Biochemist: The target is ribosome-binding factor A from Planctomycetaceae: MSKKPVRRGRSVSKFGDVPRRPDRKTLQLCEQVRHTLEYVLTGELDDDQLRMLYVAKVEPAPDADRLMVTVVPLTKDLRPDPVEVTTRLHANAPRLRAAVAASISRRKVPDLMYRFVETDPAAAEGSSSRGAEAVEEE

The starting antibody Fv, numbered sequentially along each chain, is: VH: EVQLVESGGGLVQPGGSLRLSCAASGYIDDFDIINWVRQAPGKGLEWMGWIWALVDLTIYADSVKGRFTFSLDTSKSTAYLQMNSLRAEDTAVYYCARAEGPHILDYWGQGTLVTVSS VL: DIQMTQSPSSLSASVGDRVTITCKASQNVFIRLAWYQQKPGKAPKALIYSASSLQSGVPYRFSGSGSGTDFTLTISSLQPEDFATYYCQQYYSTSWTFGQGTKVEIK

The two are predicted to dock like this:
Amino acid sequence: MSKKPVRRGRSVSKFGDVPRRPDRKTLQLCEQVRHTLEYVLTGELDDDQLRMLYVAKVEPAPDADRLMVTVVPLTKDLRPDPVEVTTRLHANAPRLRAAVAASISRRKVPDLMYRFVETDPAAAEGSSSRGAEAVEEE
Amino acid sequence: EVQLVESGGGLVQPGGSLRLSCAASGYIDDFDIINWVRQAPGKGLEWMGWIWALVDLTIYADSVKGRFTFSLDTSKSTAYLQMNSLRAEDTAVYYCARAEGPHILDYWGQGTLVTVSS
Amino acid sequence: DIQMTQSPSSLSASVGDRVTITCKASQNVFIRLAWYQQKPGKAPKALIYSASSLQSGVPYRFSGSGSGTDFTLTISSLQPEDFATYYCQQYYSTSWTFGQGTKVEIK
């Protein structure tokens, strides 16, 4: 009897955070933001640590007002210091947000959170506990 | 070094399905990006997409999106390509290839032939 | 998607010739550009990464240059084993597209 109705989009559950399927406009925004951030990190910032990064994905966290940006090292052999990467991303966050704002036509510019995933999978993979990870996010 | 071996190719009718395997002789790190690339007879290389365990992301080329699915079993060091709704234009040699992150494809399998014909 | 266009589609050259192959990207890919060699019946082999860096074990007669949208692969003195098809590929975007290939024939 207490079965919930069908959840074609729009439905939001307060029990456990089941991710909603993002609408097409949100996915397009994420792709535009990814492209802009990749361009800026690769060519616009003159920062030797941030130049070592690749923007692997941008996803809603949880919606178009706040996005999670996942960055990784360009190659397995690059070992950027996670503290240094996080510090430099934080220091450049206003510039990165400004670049995103200039590249999109939305009235509201999304807030950006940054997650650096290290090259050592022991910290990022086998213990995928949400609260106990050794890798710090921004 | 690392060797990749594709298997599961063969002759299949249009509309059929086929699953290819890409077994690595060494370890597949979750940082490794496994690509699928195909080459129709007498034609160039066509990038089909990649799967990346580290960030739980799969990207498909438009030509195969919706019909093909990539998966990865890291415990078996094996990538899989599930092909559905096959068409004659899917006839090709199918390669798997590895990159260490978003980088050059430095290891390739020998390829497996898939022929889609009535 | 970023389109990669190679020129020429094919060429004939003699042993010892200098061979130049170009690759043009439809968008800026910076230096995230690779070159591959493929011989008939074989899988492709990585030659050049980051536009100009040689893969380990690749002879020094191979070189790459360029950045942005215009890239060049050069074979300074063509050898019999260089008879192959060459491909460029960008890995800047999420879609890692190849050029259409350049066939190098000996004659």
């Amino acid at each position: 009897m207490s079965k919930k109705p069908v959840r074609r989009g729009r439905s939001v559950s307060k029990f456990g955070d089941v991710p909603r399927r993002p609408d097409r406009k949100t996915l397009q925004l994420c792709e535009q933001v990814r492209h802009t951030l990749e361009y800026v990190l690769t060519g616009e910032l003159d920062d030797d640590q941030l130049r070592m990064l690749y923007v692997a994905k941008v996803e809603p966290a949880p919606d178009a007002d706040r996005l999670m940006v996942t960055v990784v090292p360009l190659t397995k052999d690059l070992r950027p210091d996670p503290v240094e990467v996080t510090t430099r991303l934080h220091a450049n966050a206003p510039r990165l947000r400004a670049a995103v704002a200039a590249s999109i036509s939305r009235r509201k510019v999304p807030d950006l959170m940054y997650r650096f995933v290290e090259t050592d999978p022991a910290a990022a993979e086998g213990s995928s506990s949400r609260g106990a990870e050794a890798v710090e996010e921004e | 070094e690392v060797q990749l071996v594709e298997s599961g190719g063969g002759l299949v009718q249009p509309g059929g399905s086929l699953r290819l395997s890409c077994a690595a002789s060494g370890y597949i790190d979750d940082f490794d990006i496994i690509n699928w690339v195909r080459q129709a007879p007498g034609k160039g290389l066509e990038w089909m997409g990649w799967i990346w365990a580290l960030v739980d992301l799969t990207i498909y080329a438009d030509s195969v999106k919706g019909r093909f699915t990539f998966s990865l079993d890291t415990s078996k060091s094996t990538a899989y390509l599930q092909m559905n709704s096959l068409r004659a234009e899917d006839t090709a040699v199918y390669y798997c290839a590895r990159a260490e992150g978003p980088h050059i494809l430095d290891y390739w399998g020998q390829g497996t032939l898939v022929t889609v014909s009535s | 998607d970023i389109q990669m266009t190679q020129s020429p589609s094919s060429l004939s050259a003699s042993v010892g010739d200098r061979v130049t192959i170009t690759c043009k990207a439809s968008q800026n890919v910076f230096i995230r550009l690779a070159w591959y060699q493929q011989k008939p019946g074989k899988a492709p082999k990585a030659l050049i990464y980051s536009a100009s860096s040689l893969q380990s074990g690749v002879p020094y007669r191979f070189s790459g240059s360029g950045s942005g949208t215009d890239f060049t692969l050069t074979i300074s003195s063509l050898q019999p084993e260089d008879f192959a098809t060459y491909y460029c590929q960008q890995y800047y975007s999420t879609s890692w597209t190849f050029g259409q290939g350049t066939k190098v024939e000996i004659k």

All structures and binding outcomes here are computed predictions, not measurements.

The first variant is heavy-chain F31W/P102E. Phe31 rests against target Pro73, Thr75 and Lys76, and Pro102 against target Tyr54 and Leu74. How does complex formation respond?

Structural biologist: It is predicted to be strongly disfavoured, so the starting design remains the running best. No reliable pose emerges. Tryptophan may crowd the target loop, or glutamate may bring charge onto a nonpolar patch, but the effects can't be separated.

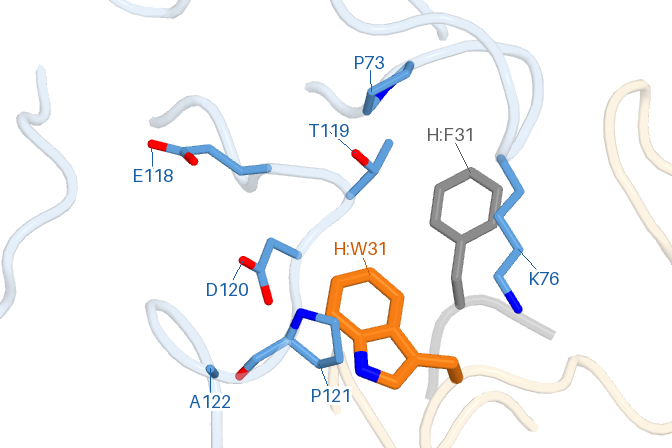
Heavy-chain F31W, overlaid on the earlier pose near target Pro73, Lys76 and Thr119, with the old side chain gray, the new one orange and target residues blue. In every panel, a dashed line is a polar contact in that particular model; the description keeps to bonds found in a majority of the models.

Biochemist: Heavy-chain Asp32 only grazes target Lys76. Would D32E tighten or loosen the grip?

Structural biologist: Likely neither, by the prediction, so Asp32 stays. Glutamate offers the same charge with a longer reach, yet its contact with that lysine is still marginal.

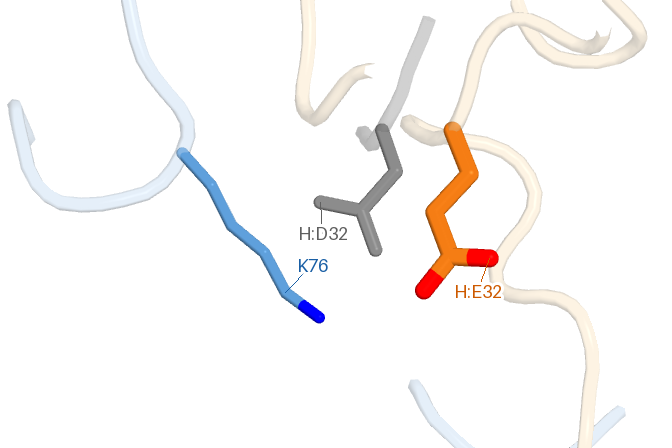
Heavy-chain D32E beside target Lys76.

Biochemist: Take heavy-chain G101F with light-chain Y92F. The glycine brushes target Leu74, and the tyrosine lies against target Glu38. Keep, cut, or indifferent?

Structural biologist: Cut; predicted binding is much worse, with no dependable pose. A bulky ring in place of glycine could distort CDR-H3, though this pair doesn't tell us which replacement is responsible.

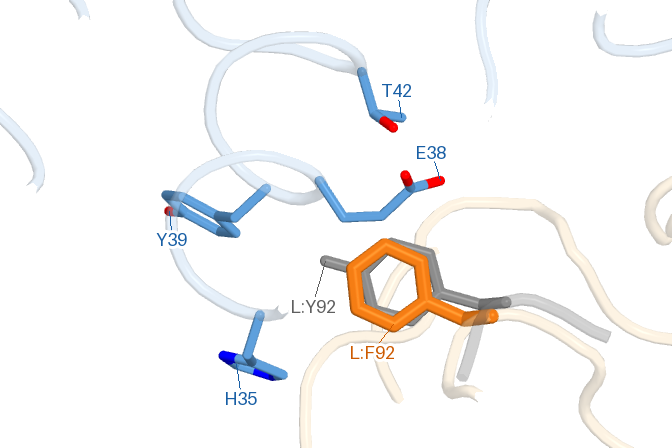
Light-chain Y92F with target His35, Glu38, Tyr39 and Thr42.

Biochemist: What happens to affinity with light-chain Y91I/S93F? Tyr91 just reaches target Tyr54, and Ser93 makes a backbone hydrogen bond to it.

Structural biologist: Predicted affinity falls, and the new contacts are uncertain. Removing one ring and adding another may reshape CDR-L3. Neither replacement is kept.

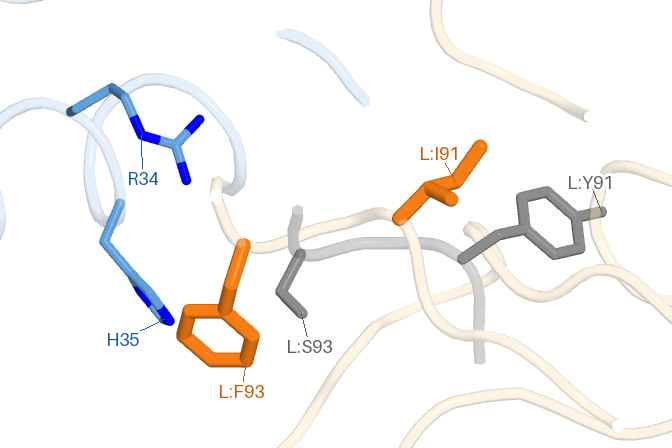
Light-chain Y91I/S93F near target Arg34 and His35.

Biochemist: Predict the effect of heavy-chain F31N/P102L on complex formation. Again, Phe31 meets the target loop around Thr75, and Pro102 meets target Tyr54 and Leu74.

Structural biologist: The complex is expected to be heavily disfavoured, and the antibody can't be placed with confidence. Asparagine gives up a broad aromatic surface, while leucine releases proline's constraint on the backbone. Either could matter.

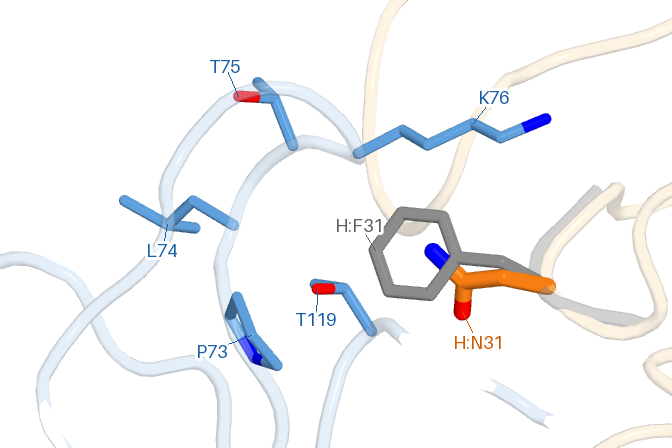
Heavy-chain F31N, overlaid on the earlier pose near target Pro73, Thr75 and Lys76.

Biochemist: Heavy-chain Leu54 touches target Val117, and light-chain Tyr92 touches target Glu38. Would heavy-chain L54T with light-chain Y92F tighten or loosen the grip?

Structural biologist: Loosen it greatly in the prediction, leaving no trustworthy pose. The shorter, more polar threonine may cover the valine poorly, but that is an inference from a paired change.

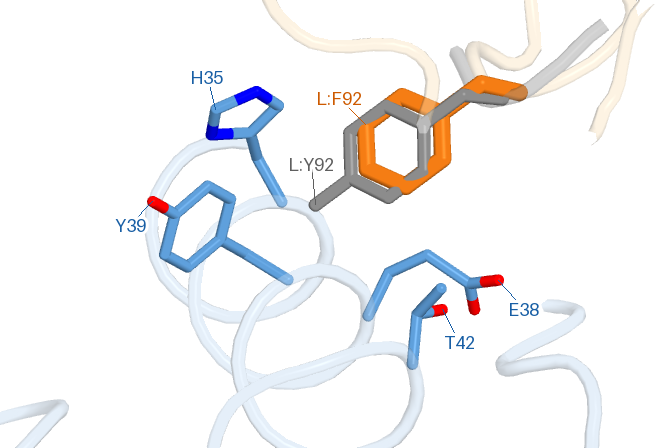
Light-chain Y92F beside target His35, Glu38, Tyr39 and Thr42.

Biochemist: Give me a call on heavy-chain D30S with light-chain T94H. The aspartate has no consistent target contact, and the threonine sits against target Arg34.

Structural biologist: Keep; predicted binding improves greatly, and both replacements enter the running best. Light-chain His94 still lies against target Arg34, and now hydrogen-bonds to it and to the backbone of target Ala56. Meanwhile, light-chain Ser93 loses its backbone bond to target Tyr54.

Histidine's flat ring can both pack and hydrogen-bond, which plausibly suits this site. Heavy-chain Ser30 makes no steady contact, but removing a charge could help indirectly, so the credit belongs to the pair.

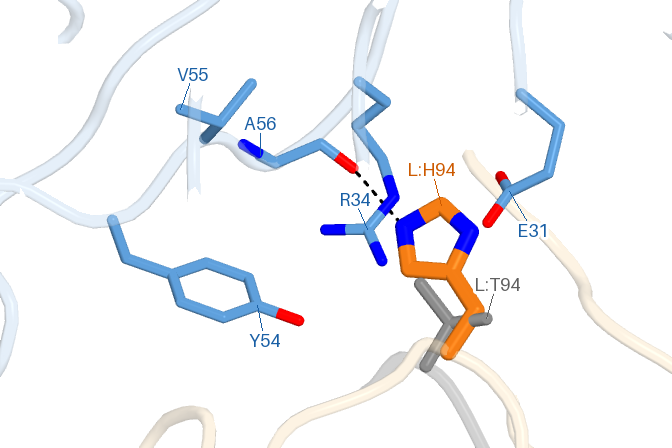
Light-chain T94H among target Glu31, Arg34, Tyr54 and Ala56.

Biochemist: Light-chain Phe30 lies over Tyr39, Thr42 and Gly43 of the target helix. What does F30Y do to affinity?

Structural biologist: Computed affinity drops below the running best. The pose shifts, and Tyr30 retains only target Tyr39. Light-chain Arg32 gains contact with target Tyr54, but light-chain Tyr92 loses a hydrogen bond to the target Tyr39 backbone. The added hydroxyl probably fits poorly so close to the helix.

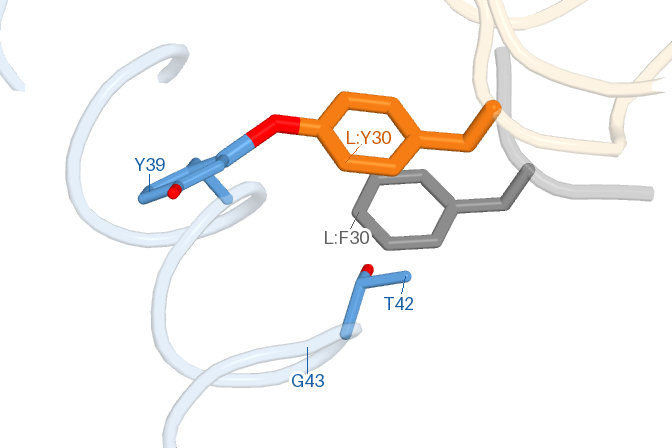
Light-chain F30Y with target Tyr39, Thr42 and Gly43.

Biochemist: Light-chain Ser93 now only skims target Arg34 and Tyr54. How would S93Y affect complex formation?

Structural biologist: It is predicted to be disfavoured, so serine stays. The tyrosine does reach target His35, and the contacts alone don't explain the loss.

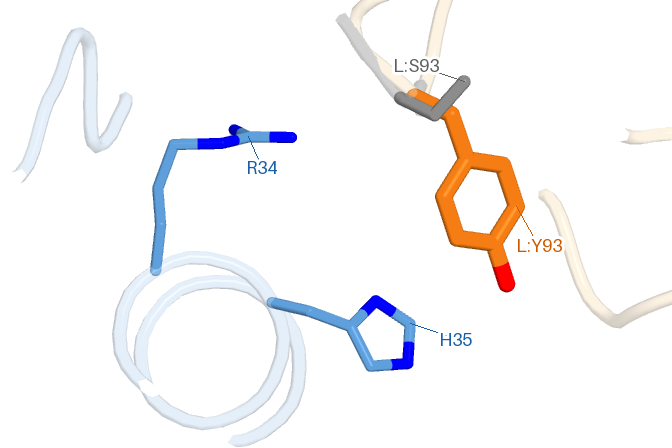
Light-chain S93Y near target Arg34 and His35.

Biochemist: Light-chain His94 engages target Arg34 and the Ala56 backbone. Would H94R tighten or loosen the grip?

Structural biologist: Loosen it, as modelled. Arginine keeps the backbone bond and adds a salt bridge to target Glu31, while heavy-chain His103 picks up target Thr75. However, it lies against target Arg34 without histidine's hydrogen bond, putting positive charges close together. That repulsion may outweigh the gains, and histidine stays.

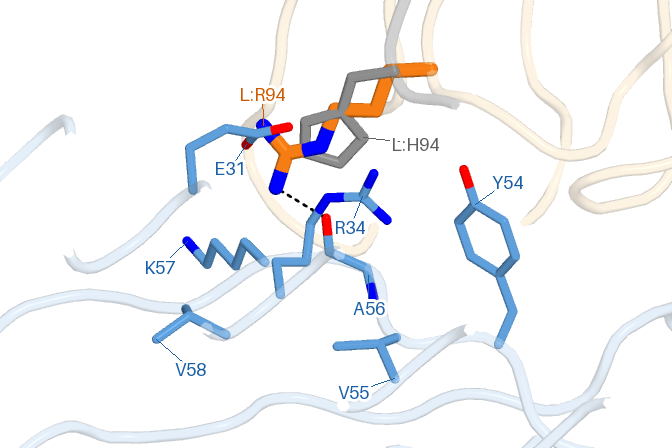
Light-chain H94R among target Glu31, Arg34 and Ala56.

Biochemist: Keep, cut, or indifferent on heavy-chain L54I/P102N? In the running best, Leu54 covers target Val72 and Val117, and Pro102 meets target Tyr54.

Structural biologist: Cut; expected binding worsens sharply, and no convincing pose remains. Isoleucine branches nearer the backbone and may fit the valines badly, or asparagine may lack the rigidity and nonpolar surface that proline supplies.

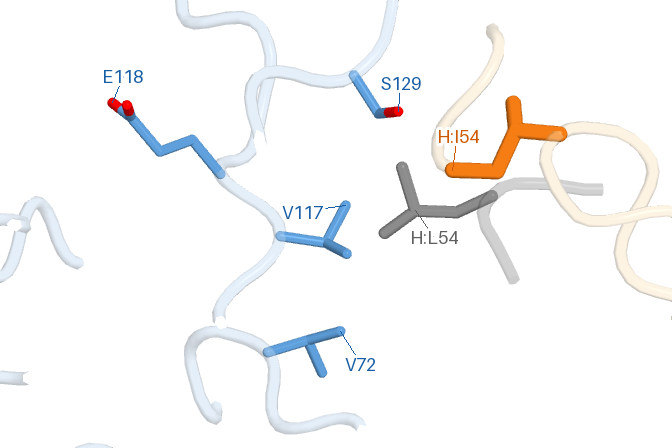
Heavy-chain L54I, overlaid on the earlier pose near target Val72 and Val117.

Biochemist: What happens to affinity with heavy-chain L54G alone, replacing the leucine over those same valines?

Structural biologist: Predicted affinity falls steeply, again without a reliable pose. This time the loss traces to one position. Glycine presumably leaves the hydrophobic patch on the target's strands uncovered, and may also make CDR-H2 too flexible.

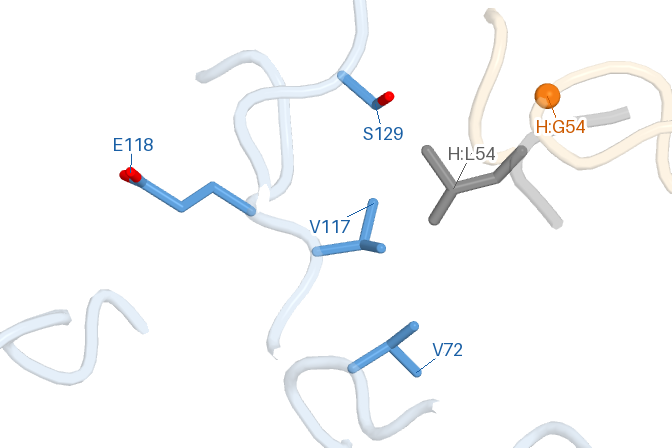
Heavy-chain L54G, overlaid on the earlier pose near target Val72 and Val117.

Biochemist: Light-chain Tyr92 rests on target Glu38 and hydrogen-bonds to the target Tyr39 backbone. Predict complex formation with Y92F alone.

Structural biologist: It is predicted to be favoured, and this becomes the running best. The hydrogen bond goes with the hydroxyl, but the pose shifts so that Phe92 contacts target His35, Glu38 and Tyr39. Light-chain Asn28 also reaches target Tyr39. Broader packing along the helix seems to repay the lost bond.

That casts suspicion on heavy-chain G101F and L54T in the earlier pairs, although those variants also lacked heavy-chain Ser30 and light-chain His94.

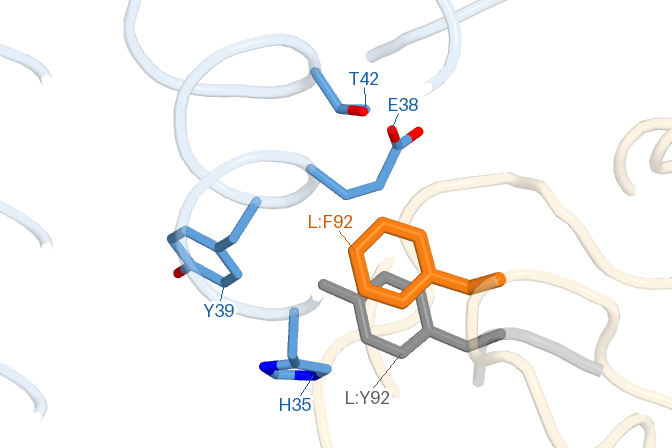
Light-chain Y92F alongside target His35, Glu38, Tyr39 and Thr42.

Biochemist: Would heavy-chain I33V/H103R tighten or loosen the grip? Neither Ile33 nor His103 touches the target consistently now.

Structural biologist: The predicted grip is far looser, with no dependable pose. Lost contacts don't explain it. These residues may help support the binding loops, so both stay as they were.

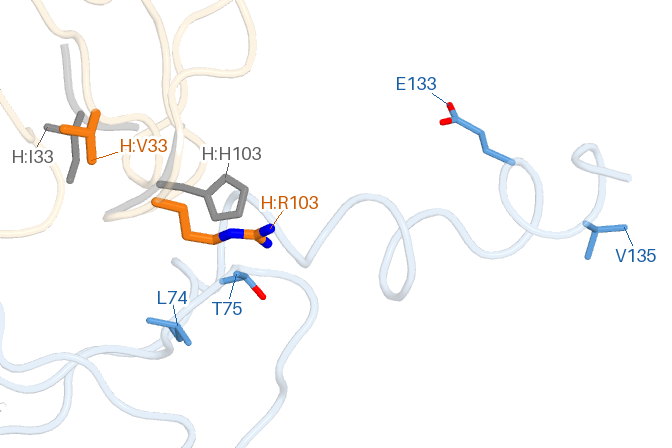
Heavy-chain I33V/H103R with target Leu74, Thr75, Glu133 and Val135.

Biochemist: What's your call on heavy-chain H103R with light-chain S93Y? The histidine has no steady target partner, and the serine grazes target Arg34.

Structural biologist: Cut; modelled binding worsens. The arginine reaches target Thr75 and the tyrosine target His35, but the pose moves and light-chain Phe92 comes off target Tyr39. The new contacts may come at the expense of better packing on the helix.

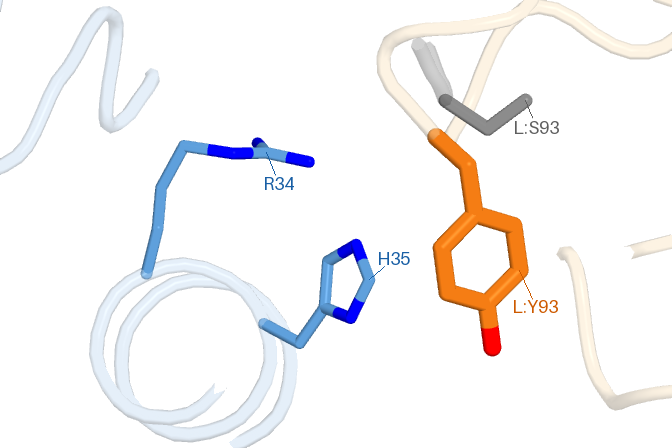
Light-chain S93Y beside target Arg34 and His35.

Biochemist: And affinity with light-chain I31R/S93Y? Ile31 has no lasting target contact, and Ser93 again just brushes target Arg34.

Structural biologist: It is predicted to fall. Arg31 finds no steady partner, while Tyr93 meets target His35. As the pose shifts, light-chain Arg32 gains target Tyr54 but loses its hydrogen bond to target Thr42. Light-chain Asn28 loses target Tyr39, and light-chain Phe92 loses target His35. A ring at light-chain 93 may disturb its neighbours, though I31R could contribute too.

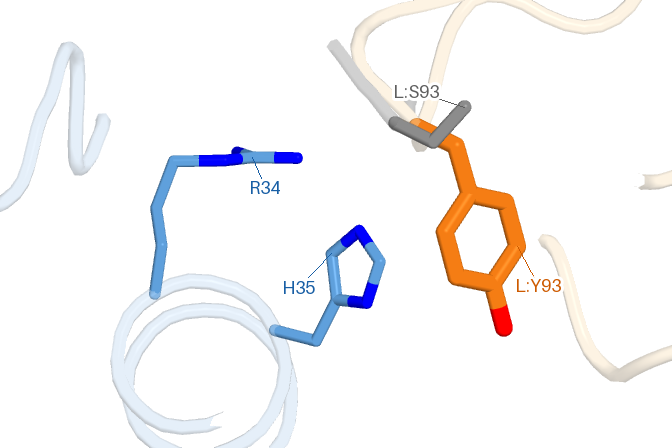
Light-chain S93Y with target Arg34 and His35.

Biochemist: Which design is best overall?

Structural biologist: The one carrying heavy-chain D30S and light-chain Y92F/T94H. It is predicted to bind far better than the start, with moderate confidence in the modelled interface. Its sequence is: VH: EVQLVESGGGLVQPGGSLRLSCAASGYIDSFDIINWVRQAPGKGLEWMGWIWALVDLTIYADSVKGRFTFSLDTSKSTAYLQMNSLRAEDTAVYYCARAEGPHILDYWGQGTLVTVSS VL: DIQMTQSPSSLSASVGDRVTITCKASQNVFIRLAWYQQKPGKAPKALIYSASSLQSGVPYRFSGSGSGTDFTLTISSLQPEDFATYYCQQYFSHSWTFGQGTKVEIK

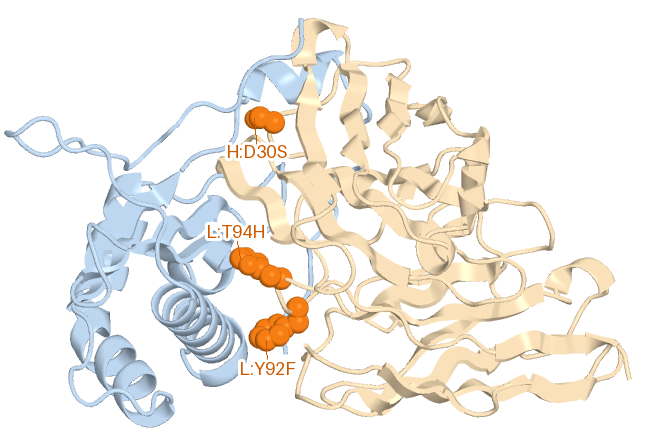
The whole final complex, with the target pale blue, the binder pale orange and side chains that differ from the start as orange spheres.

Biochemist: So what does this target want from a binder?

Structural biologist: Along the target helix, the predictions favour phenylalanine over tyrosine at light-chain 30 and 92, with light-chain Arg32 forming a salt bridge to target Glu38 and a hydrogen bond to target Thr42. At light-chain 94 they favour histidine, which links target Arg34 to the Ala56 backbone.

The target's strands call for hydrophobic side chains, most clearly heavy-chain Leu54 over target Val72 and Val117, with heavy-chain Pro102 against target Tyr54. Heavy-chain Trp52 and Val55 also cover the strands, though neither is varied. Target Lys76 meets aromatic heavy-chain Phe31 and forms salt bridges with heavy-chain Asp29 and Glu100, whose importance is likewise untested.

The predictions discourage glycine at heavy-chain 54, arginine at light-chain 94 and aromatic rings at light-chain 93, even when these add contacts. Replacing heavy-chain Phe31, Ile33, Gly101, Pro102 or His103 also looks risky, although that evidence comes only from paired replacements.